Researcher: How does a small helical binder hold on to a site that mixes exposed hydrophobic side chains, a loop rich in small residues, and charges of both signs? That is the problem posed by our target, a putative metal-binding protein from Cytophagales.

The target sequence is: MENTVHVHEVIFMIGDQKGGHYNNASLIEDIKGKWGAEVNFMACSGVPFPPQDVVPFLMERSKIVLDDNGNISLHPNMQICNGHEKH

The starting design, a 94-residue minibinder, is: SLSMSEEAEMAARYELFKMEERRLLKKIRKVLKNPEKASIKEIRKIIEESIEFFEQFYPEPEYYVKEYKEALKSGKKEKILEALFDIYNRMMAV

In silico complex, binder last:
Amino acid sequence: MENTVHVHEVIFMIGDQKGGHYNNASLIEDIKGKWGAEVNFMACSGVPFPPQDVVPFLMERSKIVLDDNGNISLHPNMQICNGHEKH
Amino acid sequence: SLSMSEEAEMAARYELFKMEERRLLKKIRKVLKNPEKASIKEIRKIIEESIEFFEQFYPEPEYYVKEYKEALKSGKKEKILEALFDIYNRMMAV
């Protein structure tokens, strides 16, 4: 994988959003703007996935939630540091 | 960049990973919600399946899989549940 980014970088992007919230489309747009259209992501598992799978991946792991309008925010119980990710 | 056949293989592998992970997480969450209702035999089977999952999909699984195998050998439900909780946290990590 020549352009693979750790998915927690997207968690940081979501946490840094000021004055607005991403939805799935705007998050994917900014991801591609930051790392290029061919970027892939991975986590501790090491199985890579494309930007369109980032939101479902993070939701399954209780890192983000979506409101009724599709606005993305960090999960309210998300730890600042995941004890298994070494912060 | 990846060729089209390499992209298809990546997508297929990720789909398999998602399917296996969701299947295991469903079982793990059920046990952790009510550990008193789960038998040692049931929890052992889930841990054994989780070990196979880590060996198939995770890099360098041997460093923690041996701890899970040691918990299984202990025969102690408390130790086995601790291993299951660690498995859960590892699967939930990013």

Modeller: All the structures and binding outcomes here come from a prediction model, and none is measured. At the start, the binder's Met10, Tyr14 and Phe17 in helix 1, with Phe57, Tyr58 and Pro59, cover much of the target loop from Cys44 to Phe49. The binder's Glu21 and Arg29 pair with target Arg61 and Glu60, and its terminal Val94 rests against target Val7 and Lys63. Each round edits the best design so far and is compared with it.

Researcher: The first round is Arg13Gln/Lys66Glu, in helices 1 and 3. What happens?

Modeller: Predicted affinity is essentially unchanged. The binder's Arg13 only grazes target Val47, while glutamine settles against it. Position 66 has no lasting target contact with either charge. The added packing brings no evident benefit, and neither edit is kept.

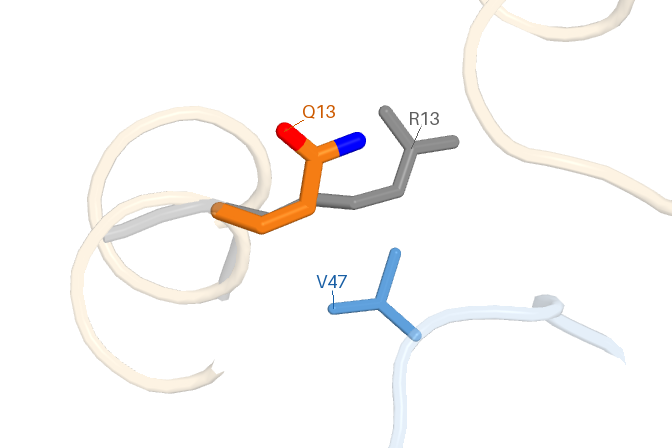
Arg13Gln beside target Val47, with the old side chain gray, the new one orange and target residues blue. In every panel, a dashed line is a polar contact in that particular model; the description keeps to bonds found in a majority of the models.

Researcher: What about Met10Lys, in helix 1?

Modeller: Predicted affinity holds steady. Methionine lies against target Asn40 and Pro48, and lysine gives up those contacts. Elsewhere, the binder's Lys18 gains a salt bridge to target Asp53, which may compensate. Met10 stays.

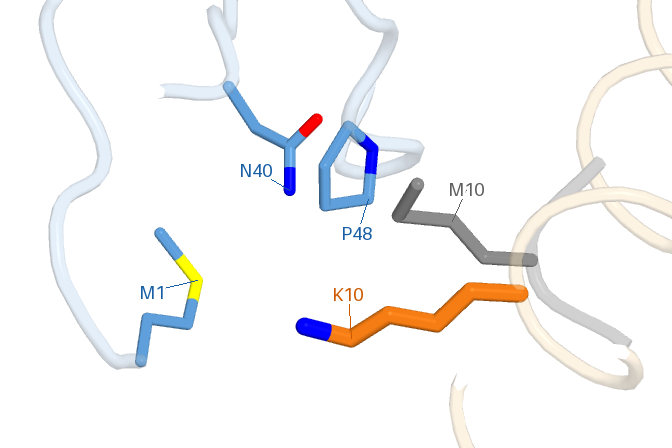
Met10Lys with target Met1, Asn40 and Pro48.

Researcher: And Asn89Tyr/Val94Lys, near the C-terminus?

Modeller: Predicted affinity decreases sharply, and the model cannot place the binder reliably. Asn89 has no regular target contact, but Val94 touches target Val7 and Lys63 and shares a backbone hydrogen bond with target Cys44. Lysine may suit that partly hydrophobic, already positive spot poorly, though the bulky tyrosine could also be responsible. Both are dropped.

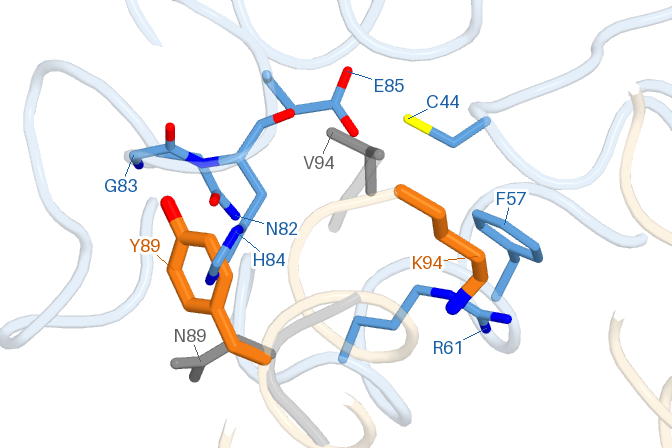
Asn89Tyr/Val94Lys laid onto the earlier pose, with target Cys44, Phe57, Arg61 and Asn82 to Glu85.

Researcher: How does Met92Phe/Val94Ile fare?

Modeller: It decreases predicted affinity. Phe92 leans on target Arg61 as methionine does. Ile94 reaches further than valine, adding target His8, Ile11 and Phe57, but loses the backbone bond to target Cys44. Target Glu60 also loses its salt bridge with binder Arg29 and ends up near the like-charged binder Glu21. The extra bulk may shift the binder at the expense of polar contacts. The pair is discarded.

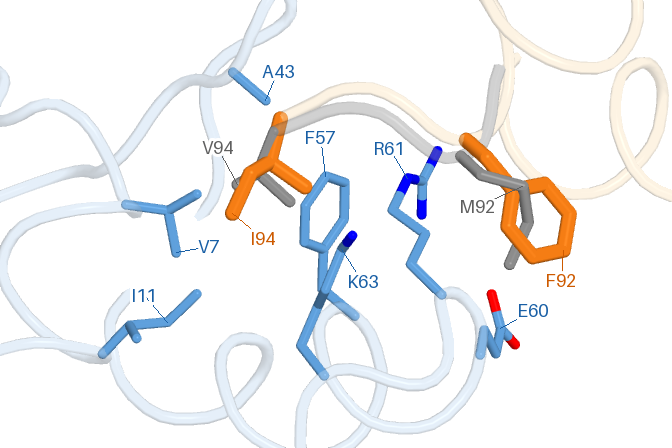
Met92Phe/Val94Ile among target Val7, Ile11, Phe57, Glu60, Arg61 and Lys63.

Researcher: What does Glu7Arg do, early in helix 1?

Modeller: Predicted affinity increases. The original glutamate has no stable partner on the target, whereas arginine forms a salt bridge with target Glu38. Binder Lys18 also pairs with target Asp53. Reversing the charge near an acidic target residue plausibly explains the gain, and this becomes the best design so far.

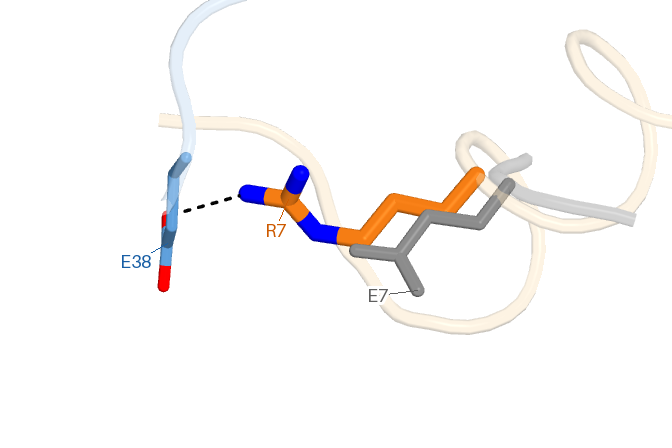
Glu7Arg with target Glu38.

Researcher: Next is Phe17Tyr, further along that helix.

Modeller: Here predicted affinity decreases. Tyrosine keeps phenylalanine's contacts with target Ser45 and Val47 and adds a hydrogen bond to target Arg61. However, both ends of the binder lose contacts, including the backbone bond from Val94 to target Cys44. In these surroundings, accommodating the hydroxyl may cost more than it returns, so the edit is set aside.

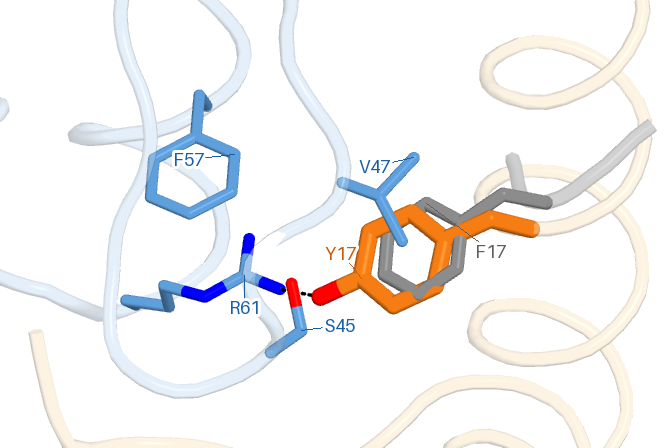
Phe17Tyr with target Ser45, Val47, Phe57 and Arg61.

Researcher: Does Ile40Val, in helix 2, make a difference?

Modeller: No appreciable one to predicted affinity. Neither side chain engages the target. The salt bridge between binder Lys18 and target Asp53 disappears, which suggests it contributes little. Ile40 remains.

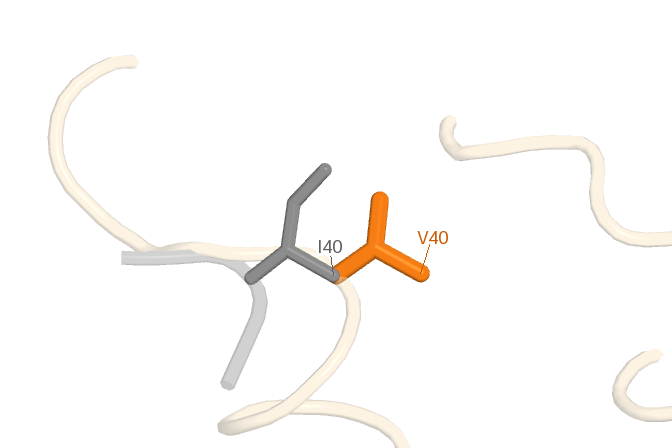
Ile40Val, with no target residue close enough to draw.

Researcher: And Tyr58Thr, in the loop after helix 2?

Modeller: That edit decreases predicted affinity. The tyrosine spans target Cys44 and Ser45, but the shorter threonine reaches only the serine. Binder Pro59 loses its hold on that serine too, and Arg7 parts from target Glu38. A broad ring probably covers this stretch of small residues better, and Tyr58 stays.

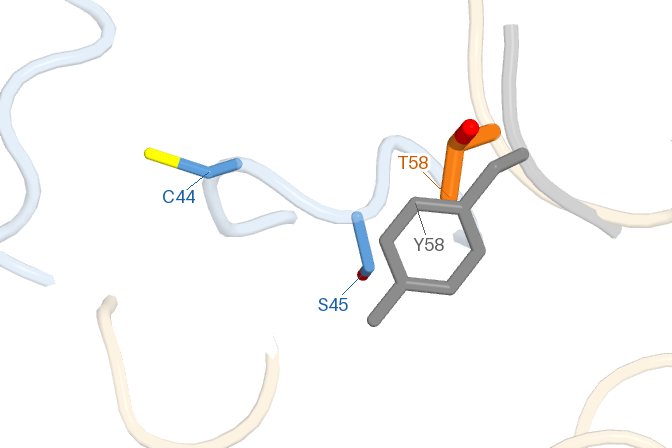
Tyr58Thr against target Cys44 and Ser45.

Researcher: What comes of Phe17Tyr/Glu21Ser, one helical turn apart?

Modeller: Predicted affinity increases. Tyr17 touches target Ser45, Val47 and now Phe57, and hydrogen-bonds to target Arg61. Ser21 replaces glutamate's salt bridge to that arginine with a hydrogen bond. Binder Arg22 gains a salt bridge to target Glu60, while Arg7 loses its own to target Glu38.

Since the tyrosine alone is unfavorable, the serine makes the difference in its presence, perhaps by relieving crowding around target Arg61 or removing a negative charge near target Glu60. Serine is not tried alone. Both edits join Arg7 in the best design so far.

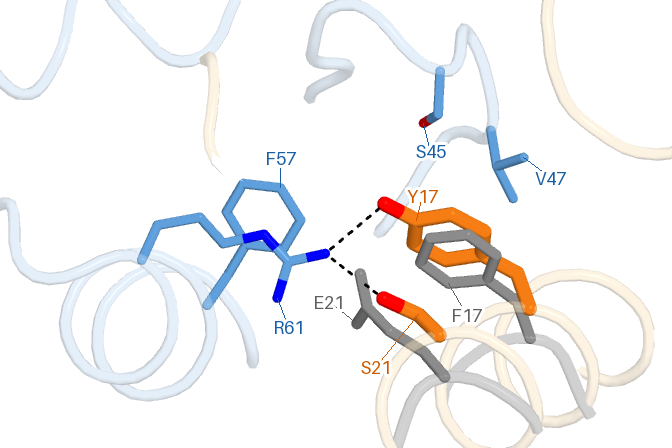
Phe17Tyr/Glu21Ser with target Ser45, Val47, Phe57 and Arg61.

Researcher: How about Arg7His/Phe57Met?

Modeller: Predicted affinity stays about level. Arg7 has no persistent contact by this point, and histidine merely brushes target Glu38. The binder's Phe57, in helix 2, rests on target Val47, where methionine makes only faint contact. Binder Tyr14 gains contact with the target's own Phe57, possibly offsetting that. Neither edit is adopted.

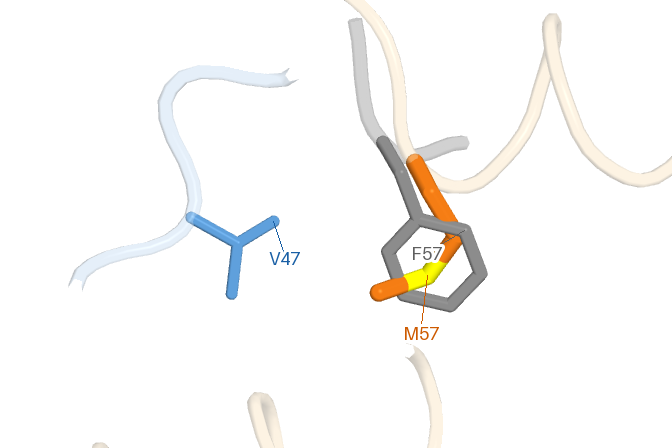
Phe57Met in the binder, beside target Val47.

Researcher: What follows from Tyr64Phe, in helix 3?

Modeller: Little change in predicted affinity. Neither ring has a regular contact with the target. The hydrogen bond from binder Ser21 to target Arg61 lapses without evident cost, hinting that serine's small size or lack of charge matters more than that bond. Tyr64 is retained.

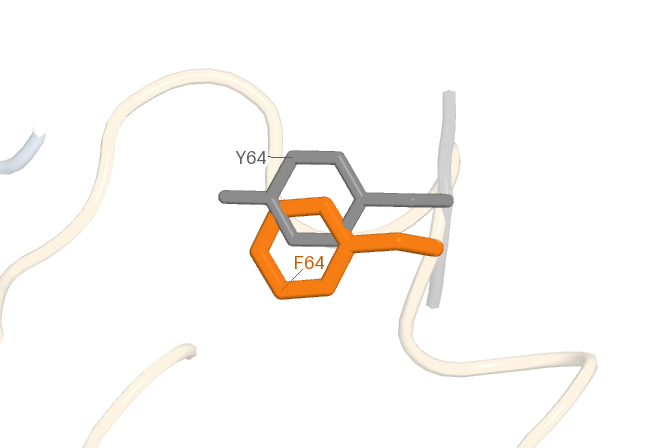
Tyr64Phe, with no target residue within drawing range.

Researcher: And Arg22Lys/Pro59Gln?

Modeller: The pair decreases predicted affinity. Arg22's salt bridge with target Glu60 dwindles to a glancing contact with lysine, although binder Arg29 takes up that partner. Gln59 only skims target Ser45 and Gly46, where proline sits against the serine. Binder Glu15 also comes near the like-charged target Asp53. Losing arginine's reach or proline's rigidity could each be responsible, and both edits are rejected.

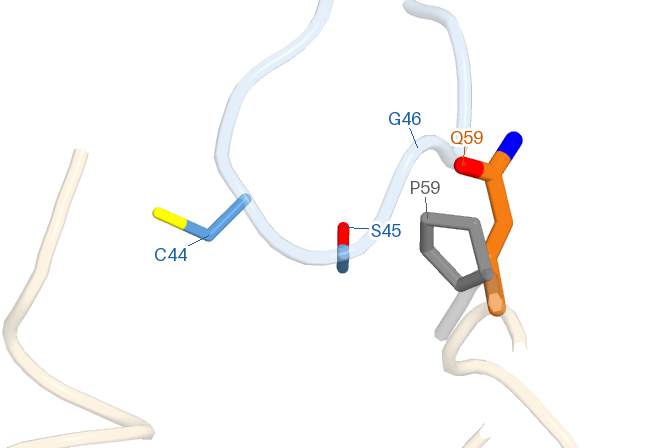
Pro59Gln beside target Cys44, Ser45 and Gly46.

Researcher: What happens with Met92Lys/Ala93Leu, at the end of helix 4?

Modeller: There is a large decrease in predicted affinity, with no dependable binding arrangement. In the best design so far, Met92 lies along target Arg61 and Ala93 lightly touches target Ala43 and Cys44. Lysine might repel the arginine, and leucine might not fit, but this round cannot separate the two. Neither is kept.

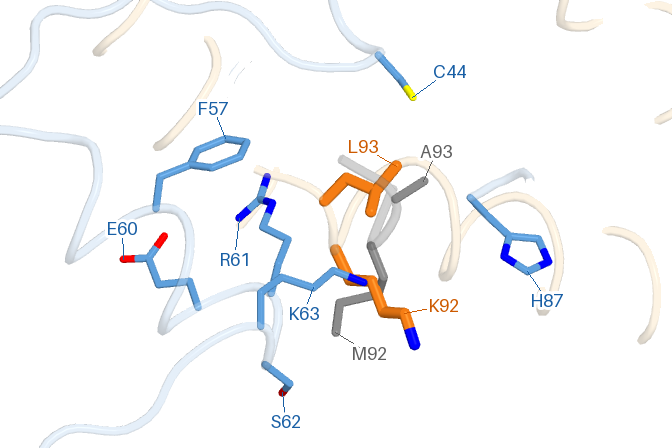
Met92Lys/Ala93Leu laid onto the earlier pose, with target Cys44, Phe57, Glu60 to Lys63 and His87.

Researcher: Then Arg22Tyr/Tyr58Gly?

Modeller: Predicted affinity decreases steeply, and the binder's placement becomes uncertain. The edits remove both the charge that pairs with target Glu60 and the ring that covers target Cys44 and Ser45. Glycine may also loosen the binder's loop. This fits the loss seen with threonine at 58, though Tyr22 may share the blame. Both original residues stay.

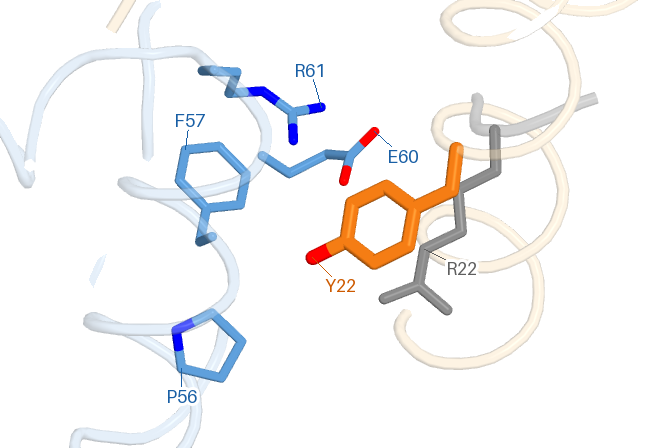
Arg22Tyr with target Pro56, Phe57, Glu60 and Arg61.

Researcher: How does Met91Ile, in helix 4, compare?

Modeller: Predicted affinity is much the same. Both side chains are only marginally in contact with target Arg61, so this position seems to tolerate a different hydrophobic shape. Binder Arg7 regains its bridge to target Glu38 and Ser21 loses its hydrogen bond, with no net benefit. Met91 stays.

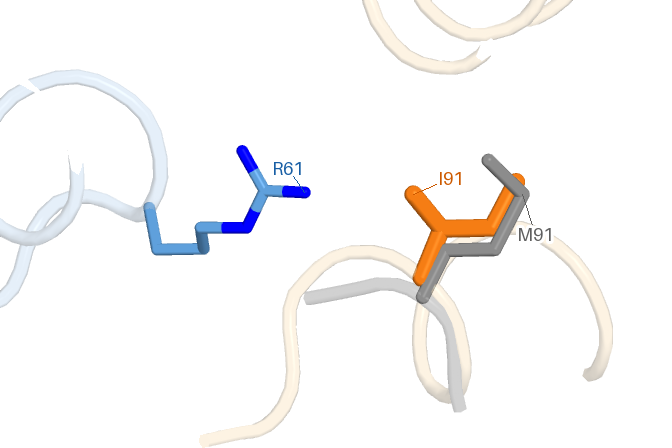
Met91Ile near target Arg61.

Researcher: What about Ala8Glu, in helix 1?

Modeller: It leaves predicted affinity about where it is. Neither residue engages the target, so the new charge apparently has nothing there to attract or repel. The edit is not carried forward.

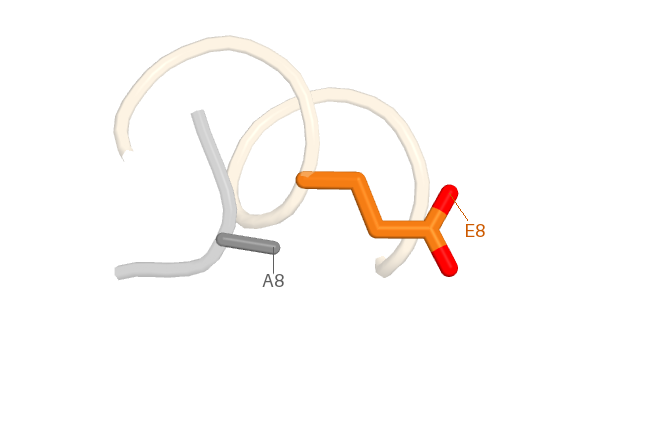
Ala8Glu, with no target residue near enough to show.

Researcher: And Leu16Ala, in the same helix?

Modeller: Predicted affinity increases, and the edit enters the best design so far. Neither leucine nor alanine has a lasting target contact, so the contacts do not explain this. Alanine could subtly alter how helix 1 sits, but that is conjecture.

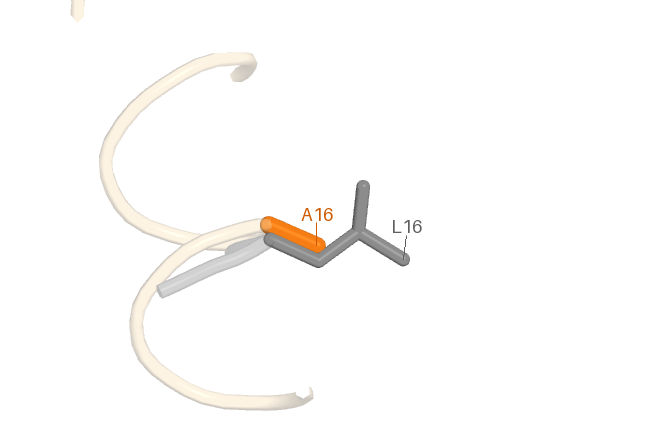
Leu16Ala, with no target residue close enough to appear.

Researcher: What does Met10Phe do?

Modeller: It decreases predicted affinity. Methionine rests on target Pro48, whereas phenylalanine leaves it for target Met1. Since lysine also gives up the proline without a penalty, that loss alone is an unlikely explanation. A rigid ring may fit here less easily than a flexible chain. Met10 is kept.

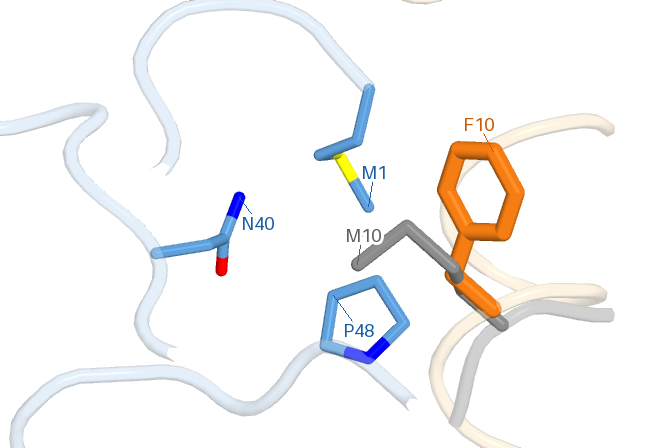
Met10Phe with target Met1, Asn40 and Pro48.

Researcher: Which design comes out best overall?

Modeller: The one carrying Glu7Arg/Leu16Ala/Phe17Tyr/Glu21Ser. Its predicted affinity increases greatly over the starting design, and its interface is modelled with confidence.

Its sequence is: SLSMSERAEMAARYEAYKMESRRLLKKIRKVLKNPEKASIKEIRKIIEESIEFFEQFYPEPEYYVKEYKEALKSGKKEKILEALFDIYNRMMAV

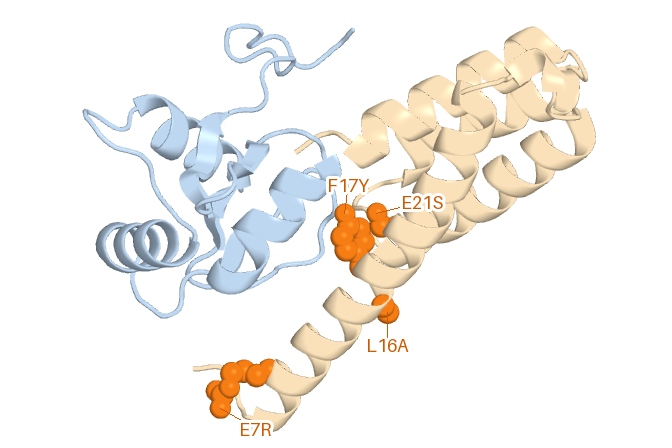
The final complex, with the target pale blue, the binder pale orange and the side chains that differ from the start as orange spheres.

Researcher: So what does this target want from a binder?

Modeller: The predictions favor broad, largely aromatic coverage of the target loop from Cys44 to Phe49. The binder's Tyr14, Tyr17 and Phe57 gather around target Val47, while Tyr58 and Pro59 cover target Ser45, with the large ring at 58 the best-supported requirement. Position 10, beside target Pro48, does better with a flexible chain than with phenylalanine.

At target Arg61, they favor binder Tyr17 together with a small, neutral Ser21, and at target Glu60 an arginine at binder position 22, with Arg29 bonding to the target's backbone. Arginine is preferred to glutamate at binder position 7, although its salt bridge comes and goes, and alanine to leucine at 16, for reasons the contacts leave open.

At the binder's C-terminus, the predictions favor keeping Met92, Ala93 and Val94 near target Arg61, Cys44 and Val7. They argue against adding bulk or positive charge there, though that evidence comes from paired edits. They also argue against shrinking Tyr58 and against introducing Tyr17 while Glu21 remains.